The target was the exodeoxyribonuclease 7 small subunit from Microbacteriaceae.

Target sequence: MASTPSTSRVSPGDAPTAGASTAGVSELSYEQARDELIRVVNDLEQGSSTLEQSLALWERGEALARRCEEWLIGAKARLDAARSASLSAANPGA

Starting antibody Fv, numbered sequentially along each chain: VH: EVQLVQSGAEVKKPGSSVKVSCKASGYDFTVSFIHWVRQAPGQGLEWIGYILPVIDRTKYAQKFQGRVTLTSDKSTSTAYMELSSLRSEDTAVYYCARLTMSYRVFGVWGQGTTVTVSS VL: DIQMTQSPSSLSASVGDRVTITCRASEHINNRLSWYQQKPGKVPKLLIYNADSLEEGVPSRFSGSGSGTDFTLTISSLQPEDVATYYCQHNLGFPFTFGQGTRLEIK

A model of the two together, with the target as the first chain:
């Protein structure tokens, strides 16, 4: 490599790590995601963050909100399935 | 595509309450903030508060604390703003607006609901 | 709360003029500033986000600049349809406060 080594691309982690601010969100329970989302929103309300901190908070907040929705959709689906099974059992010979 | 459609105009007496609806379509209602903003005749835009429906998180401007209640119904994708103890200075157009996380701006606004408070 | 102050509060200009509206934040807000246009009898419409990014569908005669506390909206060549009140708003964190507005008229 004959190009000047003083330029450039020095950090192996410089690539957009889209998951850095959202690490671990996919593993959270509903209550964990909700409680953290409340904290993220509170931090945004205080307005004390740098640009980078604010961007990270917004990104993590979006991921947490979608995690909460994922749980709610899943709970609704389980409820709807139970209701359908109950209706089938209550009316088997219709 | 993305729309916010608000309930119709209201005429109210001082001391009463008003509840304005904001029905959303074309996006993930549950995970987006819905903000409420009002505009008195001939005046600028005044922020009232927000709701994040997925967790029913609300925040109100200090001026409205104690008189405003923001709610949502996720099954109908509808947000509500209720303002109590109405005064003549509450006469305004009330807007709902969607805040997108990626832009952090009010990209979609409802058409507005005129609330007139008169004796 | 972060206060947003616009200048001027109103102005009159001729078609084809370059128009400049300014907005000052009471605290450093980085580039978390947006501009809205509200035409008479209409709802507010987003023009600019992140201080200088043009919203899709907005004419290229609109531009934004600034960072920190001082921001500018520029209309390079005023058109008759640009008659409106213009608002700045910060979106660094809650509450998102608005400037008081700048009413723009055609001479």
């Amino acid at each position: 490599m004959a190009s000047t080594p003083s330029t450039s691309r020095v950090s192996p982690g410089d690539a957009p790590t889209a998951g850095a601010s959202t690490a671990g969100v996919s593993e959270l329970s509903y209550e964990q995601a909700r409680d953290e989302l409340i904290r993220v929103v509170n931090d945004l309300e205080q307005g004390s963050s740098t640009l980078e901190q604010s961007l990270a908070l917004w990104e993590r907040g979006e991921a947490l909100a979608r995690r909460c929705e994922e749980w709610l959709i899943g709970a609704k689906a389980r409820l709807d399935a139970a209701r359908s099974a109950s209706l089938s059992a209550a009316n088997p010979g219709a | 595509e993305v729309q916010l459609v608000q309930s119709g105009a209201e005429v109210k007496k001082p001391g009463s309450s008003v509840k304005v609806s904001c029905k959303a379509s074309g996006y993930d209602f549950t995970v987006s903030f819905i903000h409420w903003v009002r505009q008195a005749p001939g005046q600028g835009l005044e922020w009232i508060g927000y709701i994040l429906p997925v967790i029913d998180r609300t925040k109100y401007a200090q001026k409205f604390q104690g008189r405003v209640t923001l709610t949502s119904d996720k099954s109908t994708s509808t947000a509500y703003m209720e303002l109590s103890s109405l005064r003549s200075e509450d006469t305004a157009v009330y807007y709902c607006a969607r805040l997108t996380m990626s832009y952090r701006v009010f990209g979609v606004w409802g058409q507005g609901t005129t609330v007139t408070v008169s004796s | 709360d972060i206060q947003m102050t616009q200048s001027p509060s109103s102005l009159s200009a001729s078609v084809g003029d370059r128009v400049t509206i300014t907005c000052r934040a009471s605290e450093h807000i980085n580039n978390r500033l947006s501009w809205y246009q509200q035409k008479p009898g209409k709802v507010p419409k987003l023009l600019i986000y992140n201080a200088d990014s043009l919203e899709e569908g907005v004419p290229s005669r609109f531009s934004g600049s600034g960072s920190g506390t001082d921001f500018t909206l520029t209309i390079s060549s005023l058109q008759p349809e640009d008659v409106a009140t213009y608002y700045c708003q910060h979106n660094l964190g809650f509450p998102f406060t608005f400037g008081q507005g700048t009413r723009l008229e055609i001479k």

All structures and binding effects described here, however plausible, were computed rather than measured.

The first design combined heavy-chain V31T + light-chain G93D. Val31 had rested against target Ala65, Arg66 and Glu69, while Gly93 only grazed target Leu44. The pair was predicted to weaken binding. No reliable pose emerged, but adding polar groups beside the target's alanine and leucine may have been costly.

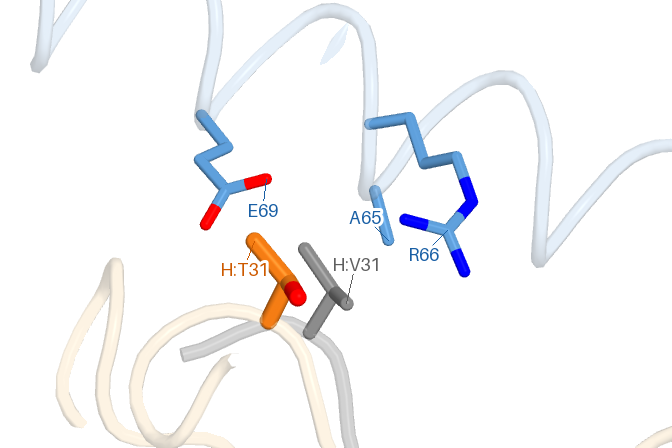
Heavy-chain V31T overlaid on the earlier pose beside target Ala65, Arg66 and Glu69, with the old side chain gray, the new one orange and target residues blue. These views use one predicted model apiece and draw its polar contacts as dashes; the text counts only contacts that most of the models share.

Heavy-chain Y50T + S102R replaced a tyrosine hydrogen-bonded to target Glu45 and a serine that brushed target Glu62. Binding was predicted to weaken relative to the start. Arg102 formed a salt bridge with Glu62, but Thr50 made no lasting contact. The new charge pair probably could not make up for the lost tyrosine.

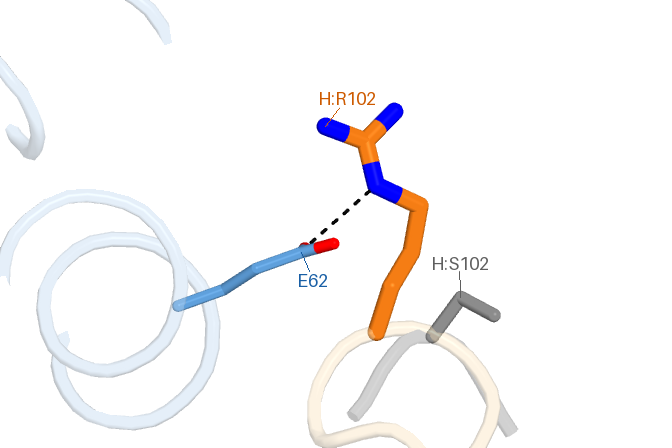
Heavy-chain S102R beside target Glu62.

Next came heavy-chain F33Y + light-chain L92Y. Phe33 had lightly touched target Val41 and Trp58, and Leu92 target Ser54 and Trp58. These mutations were predicted to weaken binding. The pose was too uncertain to show whether either tyrosine crowded the interface.

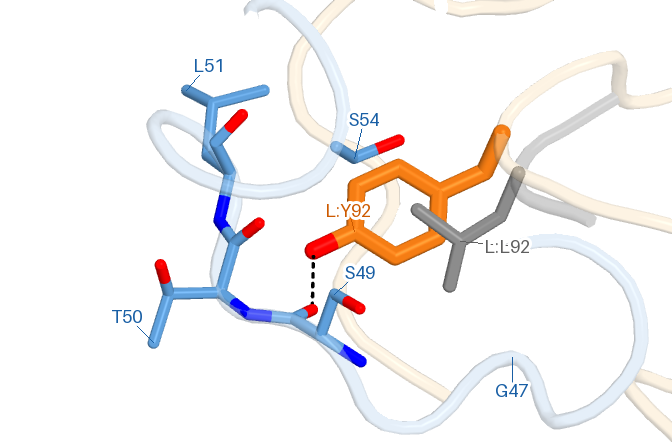
Light-chain L92Y near target Thr50, Leu51 and Ser54.

Heavy-chain V31I + light-chain N30F enlarged the valine lying on target Ala65, Arg66 and Glu69 and the asparagine lying on target Leu51. The design was predicted to weaken binding greatly. It could not be placed with confidence, perhaps because one of these sites lacked room for the larger side chain.

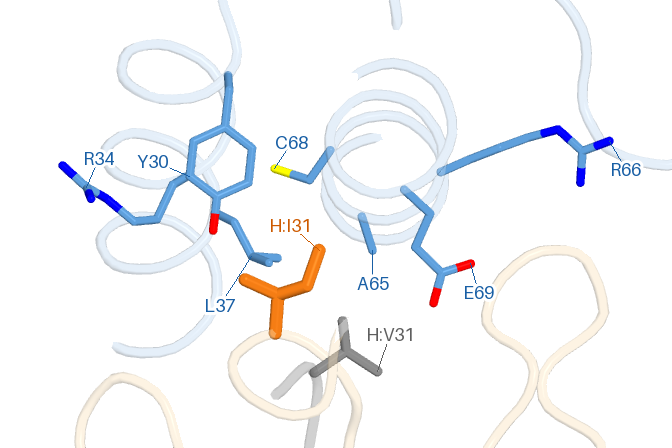
Heavy-chain V31I near target Ala65, Arg66 and Glu69.

In heavy-chain I55E + R104V, the outgoing isoleucine had contacted target Arg34, Leu37 and Cys68, and the arginine had lain against target Trp58. A large weakening of binding was predicted, with no dependable pose. Burying a charge in a mostly nonpolar patch was a plausible cause, as was shortening the side chain beside the tryptophan.

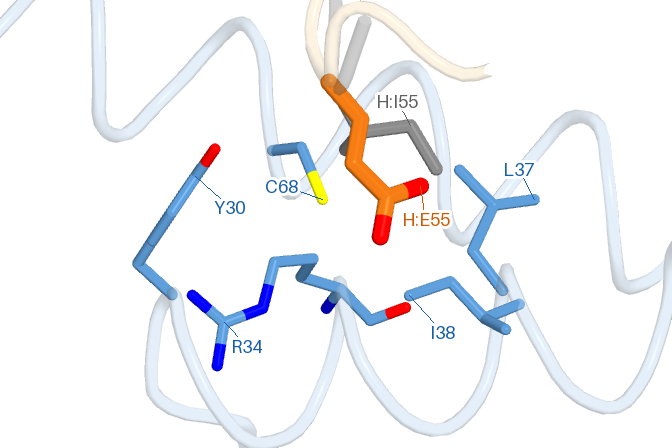
Heavy-chain I55E overlaid on the earlier pose near target Arg34, Leu37 and Cys68.

Heavy-chain I55E + light-chain F94Y paired the same glutamate with a different mutation. Phe94 had packed against target Glu45 and Trp58 and shared a backbone hydrogen bond with target Leu44. Binding was again predicted to weaken greatly, and the pose was unresolved. Suspicion fell on the shared I55E, although it was never tested alone.

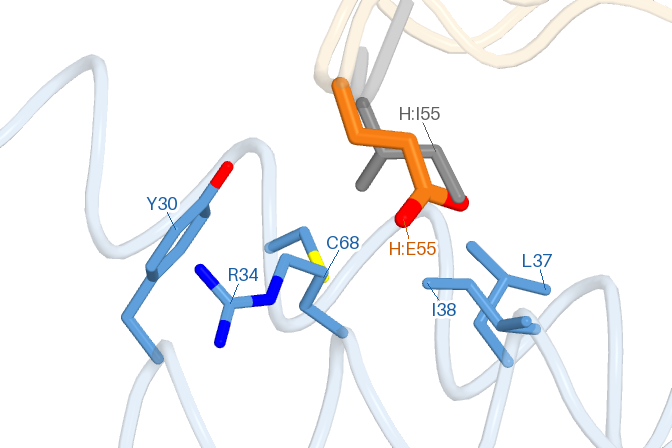
Heavy-chain I55E overlaid on the earlier pose among target Tyr30, Arg34, Leu37, Ile38 and Cys68.

The starting antibody then received heavy-chain T30S + V54I. Thr30 had scarcely reached target Glu69, while Val54 sat against target Ala65, Cys68 and Glu69. The pair was predicted to strengthen binding and became the best design so far. Ser30 hydrogen-bonded to Glu69, and Ile54 kept the valine's partners. The new bond, fuller nonpolar packing or both may have helped.

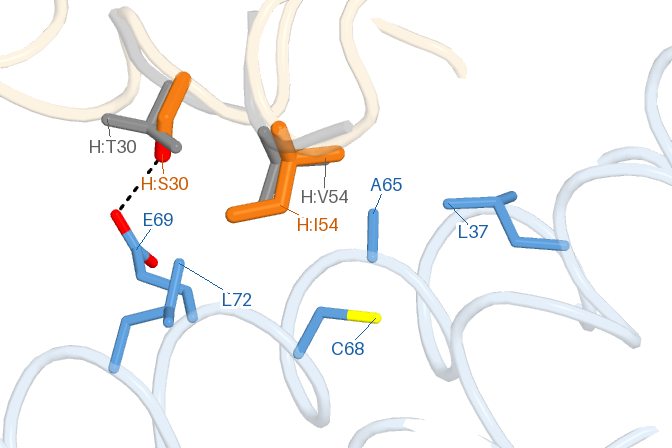
Heavy-chain T30S + V54I near target Ala65, Cys68 and Glu69.

On that background, heavy-chain G107D + light-chain N30H changed a glycine with no stable target contact and the asparagine against target Leu51. Binding was predicted to strengthen further, and both mutations were kept. His30 still lay on Leu51, Asp107 found no partner on the target, and heavy-chain Ser102 lost a hydrogen bond to target Glu62. These contacts did not explain the gain.

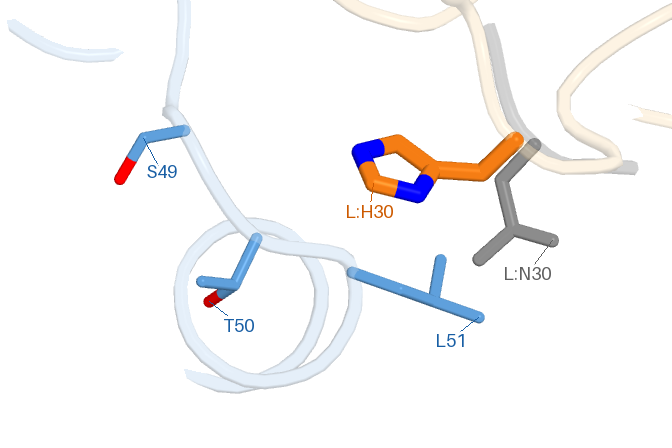
Light-chain N30H beside target Ser49, Thr50 and Leu51.

Heavy-chain D28N + Y50G followed. Asp28 had formed a salt bridge with target Arg66 while sitting near the like charge of target Glu69; Tyr50 had touched target Val41 and hydrogen-bonded to target Glu45. Against the best design so far, this was predicted to weaken binding sharply. The pose shifted, Asn28 hydrogen-bonded to Glu69, Gly50 was out of contact, and heavy-chain Val31 left Arg66. Heavy-chain Lys59 gained packing on Val41 and a salt bridge to Glu45, and heavy-chain Ser102 regained its bond to target Glu62. As with Y50T, losing the tyrosine may have outweighed the gains.

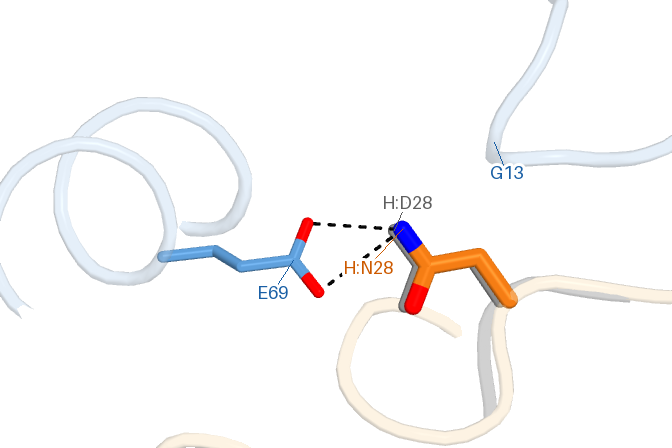
Heavy-chain D28N with target Gly13 and Glu69.

Heavy-chain I54V + R104L restored valine against target Ala65, Cys68 and Glu69 and replaced the arginine on target Trp58. The prediction was for much weaker binding. Both positions kept their partners, and heavy-chain Phe33 settled onto Trp58. However, heavy-chain Ile55 and Met101 lost target Ile38 and Gly61, respectively, and light-chain His30 lost target Leu51. The shorter side chains may have loosened the wider fit.

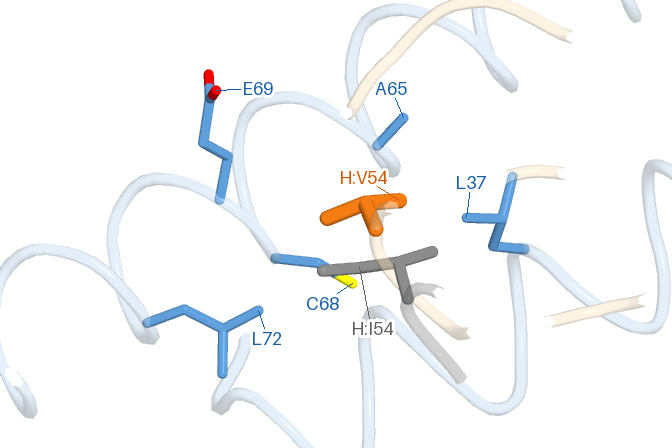
Heavy-chain I54V near target Ala65, Cys68 and Glu69.

Heavy-chain D28T + light-chain R32L replaced the aspartate near target Arg66 and Glu69 and an arginine resting on target Leu51. Together they were predicted to strengthen binding, and both joined the best design so far. Thr28 packed against Glu69, Leu32 met Leu51, and light-chain His30 gained a hydrogen bond to the Leu51 backbone. Easing charge repulsion or pairing leucine with leucine may have more than repaid the lost salt bridge. D28N had also removed the charge, but Y50G could have masked any benefit.

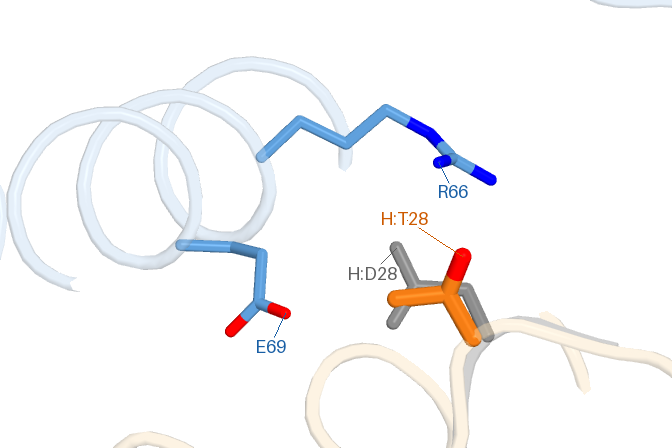
Heavy-chain D28T beside target Arg66 and Glu69.

Heavy-chain F33Y + light-chain Y49M altered the phenylalanine skimming target Val41 and Trp58 and a framework tyrosine that packed and hydrogen-bonded with target Arg9. This design was predicted to weaken binding. Tyr33 lay against Trp58, but Met49 had no hold on the target. Losing Arg9 was a likely cost, though F33Y had now appeared in two unfavorable designs.

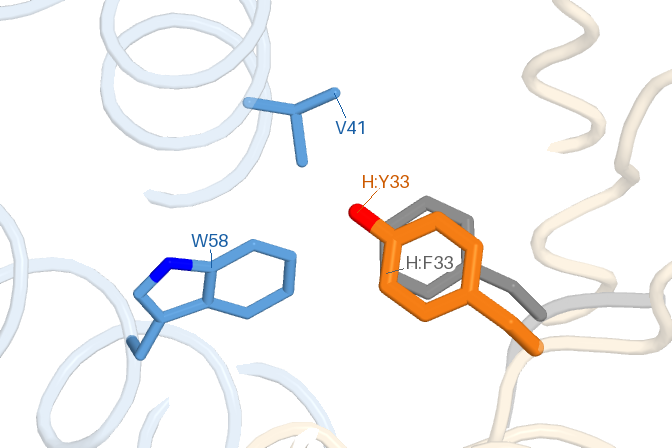
Heavy-chain F33Y beside target Val41 and Trp58.

Heavy-chain M101W + Y103F changed the methionine spanning target Trp58, Gly61 and Glu62 and a tyrosine with no regular target partner. Predicted binding stayed about the same, so neither was kept. Trp101 covered the same residues and Phe103 remained unengaged. As the pose moved, heavy-chain Phe33 gained packing on Trp58, but light-chain His30 lost target Thr50, and the light-chain hydrogen bonds to target Leu44 and Leu51 disappeared. Gains and losses may have cancelled.

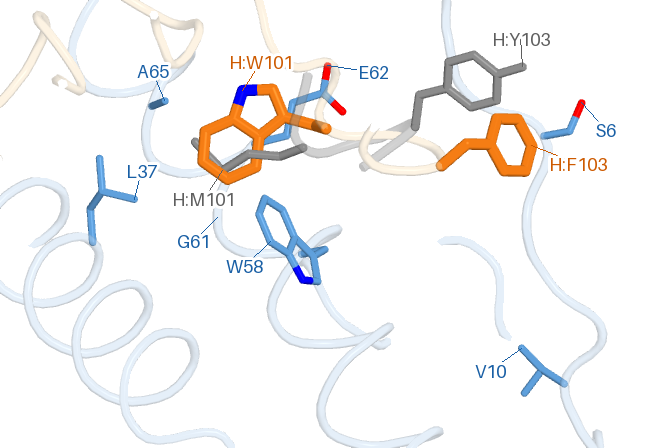
Heavy-chain M101W + Y103F near target Trp58, Gly61 and Glu62.

Before light-chain L92A + G93M, Leu92 had hydrogen-bonded through its backbone to target Ser54, and Gly93 had brushed target Leu44 and Gly47. The mutations were predicted to leave binding essentially unchanged and were set aside. Ala92 only grazed Gly47, while Met93 packed against it. Heavy-chain Phe33 gained packing on target Trp58, and light-chain His30 lost its bond to target Leu51, suggesting an even trade of hydrogen bonding for packing.

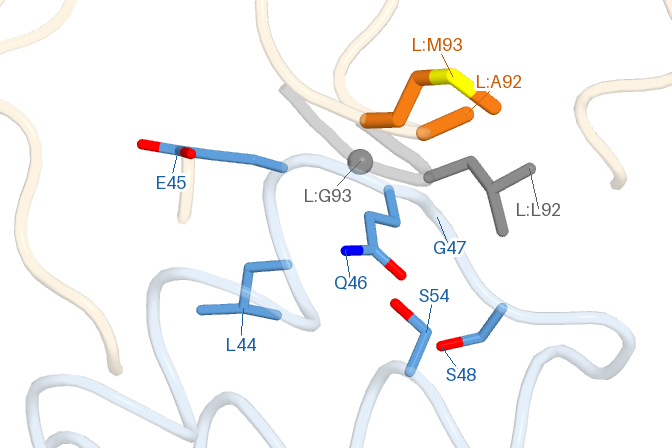
Light-chain L92A + G93M near target Leu44, Gly47 and Ser54.

Heavy-chain S102K + light-chain N31K put lysines at positions that had marginally touched target Glu62 and Leu51, respectively. Weaker binding was predicted. Neither lysine engaged the target, and light-chain His30 lost contact with target Thr50. As with S102R, a positive charge near Glu62 appeared insufficient to improve the design.

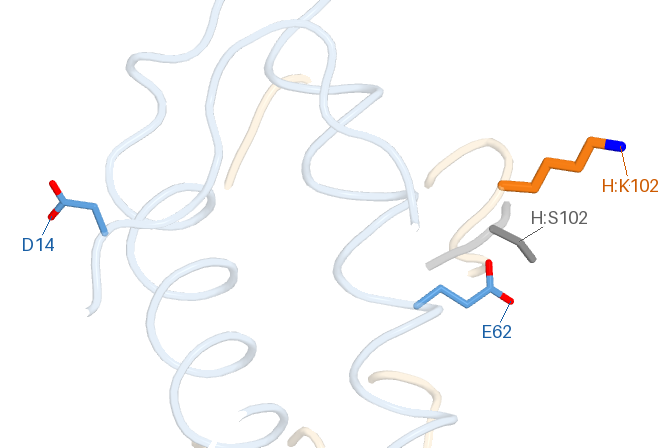
Heavy-chain S102K with target Asp14 and Glu62.

Heavy-chain I54M + light-chain E55L exchanged the isoleucine on target Ala65, Cys68 and Glu69 and a glutamate without a persistent target contact. The combination was predicted to weaken binding. Met54 traded Ala65 for target Leu37 and Leu72, while Leu55 stayed unengaged. The pose shifted, breaking light-chain packing on target Thr50 and hydrogen bonds to target Leu44 and Leu51. The longer methionine may have nudged the antibody out of place.

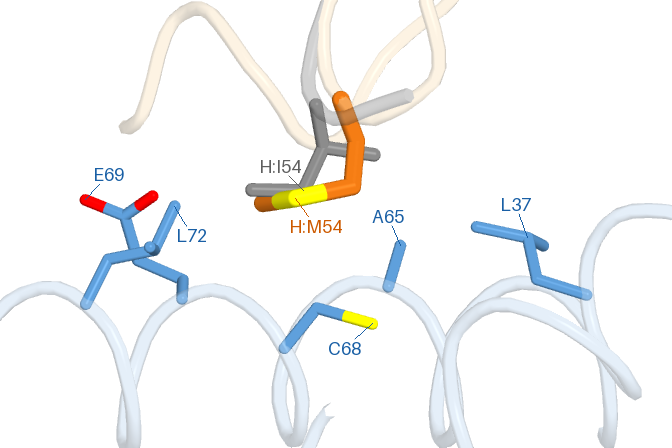
Heavy-chain I54M among target Leu37, Ala65, Cys68, Glu69 and Leu72.

The best design overall carried heavy-chain D28T + T30S + V54I + G107D and light-chain N30H + R32L, which together were predicted to strengthen binding greatly over the start, with a confidently modelled interface.

Final sequence: VH: EVQLVQSGAEVKKPGSSVKVSCKASGYTFSVSFIHWVRQAPGQGLEWIGYILPIIDRTKYAQKFQGRVTLTSDKSTSTAYMELSSLRSEDTAVYYCARLTMSYRVFDVWGQGTTVTVSS VL: DIQMTQSPSSLSASVGDRVTITCRASEHIHNLLSWYQQKPGKVPKLLIYNADSLEEGVPSRFSGSGSGTDFTLTISSLQPEDVATYYCQHNLGFPFTFGQGTRLEIK

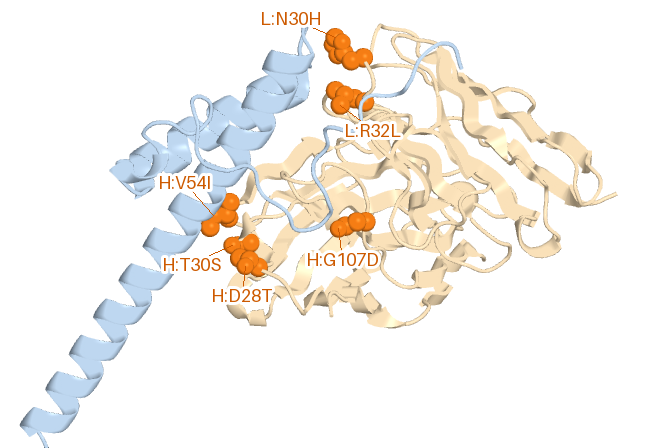
The final complex, with the target pale blue, the binder pale orange and side chains differing from the start as orange spheres.

Because mutations came in pairs, preferences at single positions remained inferences. The predictions favored branched nonpolar side chains at heavy-chain Val31, Leu52, Ile54 and Ile55 against the target surface around Leu37, Ala65 and Cys68, with small neutral polar residues, heavy-chain Thr28 and Ser30, beside target Glu69. Target Trp58 was covered by long or aromatic side chains: heavy-chain Leu99, Met101 and Arg104 and light-chain Phe94 and Phe96. Light-chain His30 and Leu32 suited target Leu51. Polar anchors ran from heavy-chain Tyr50 and Arg57 to target Glu45, and from light-chain Tyr49 to target Arg9.

On the heavy chain, the predictions disfavored designs that placed an acid at 55, shortened Tyr50 or Arg104, replaced Val31, or introduced tyrosine at 33, methionine at 54 or a positive charge at 102. They also favored keeping the light-chain hydrogen bonds to target Arg9, Leu44 and Leu51.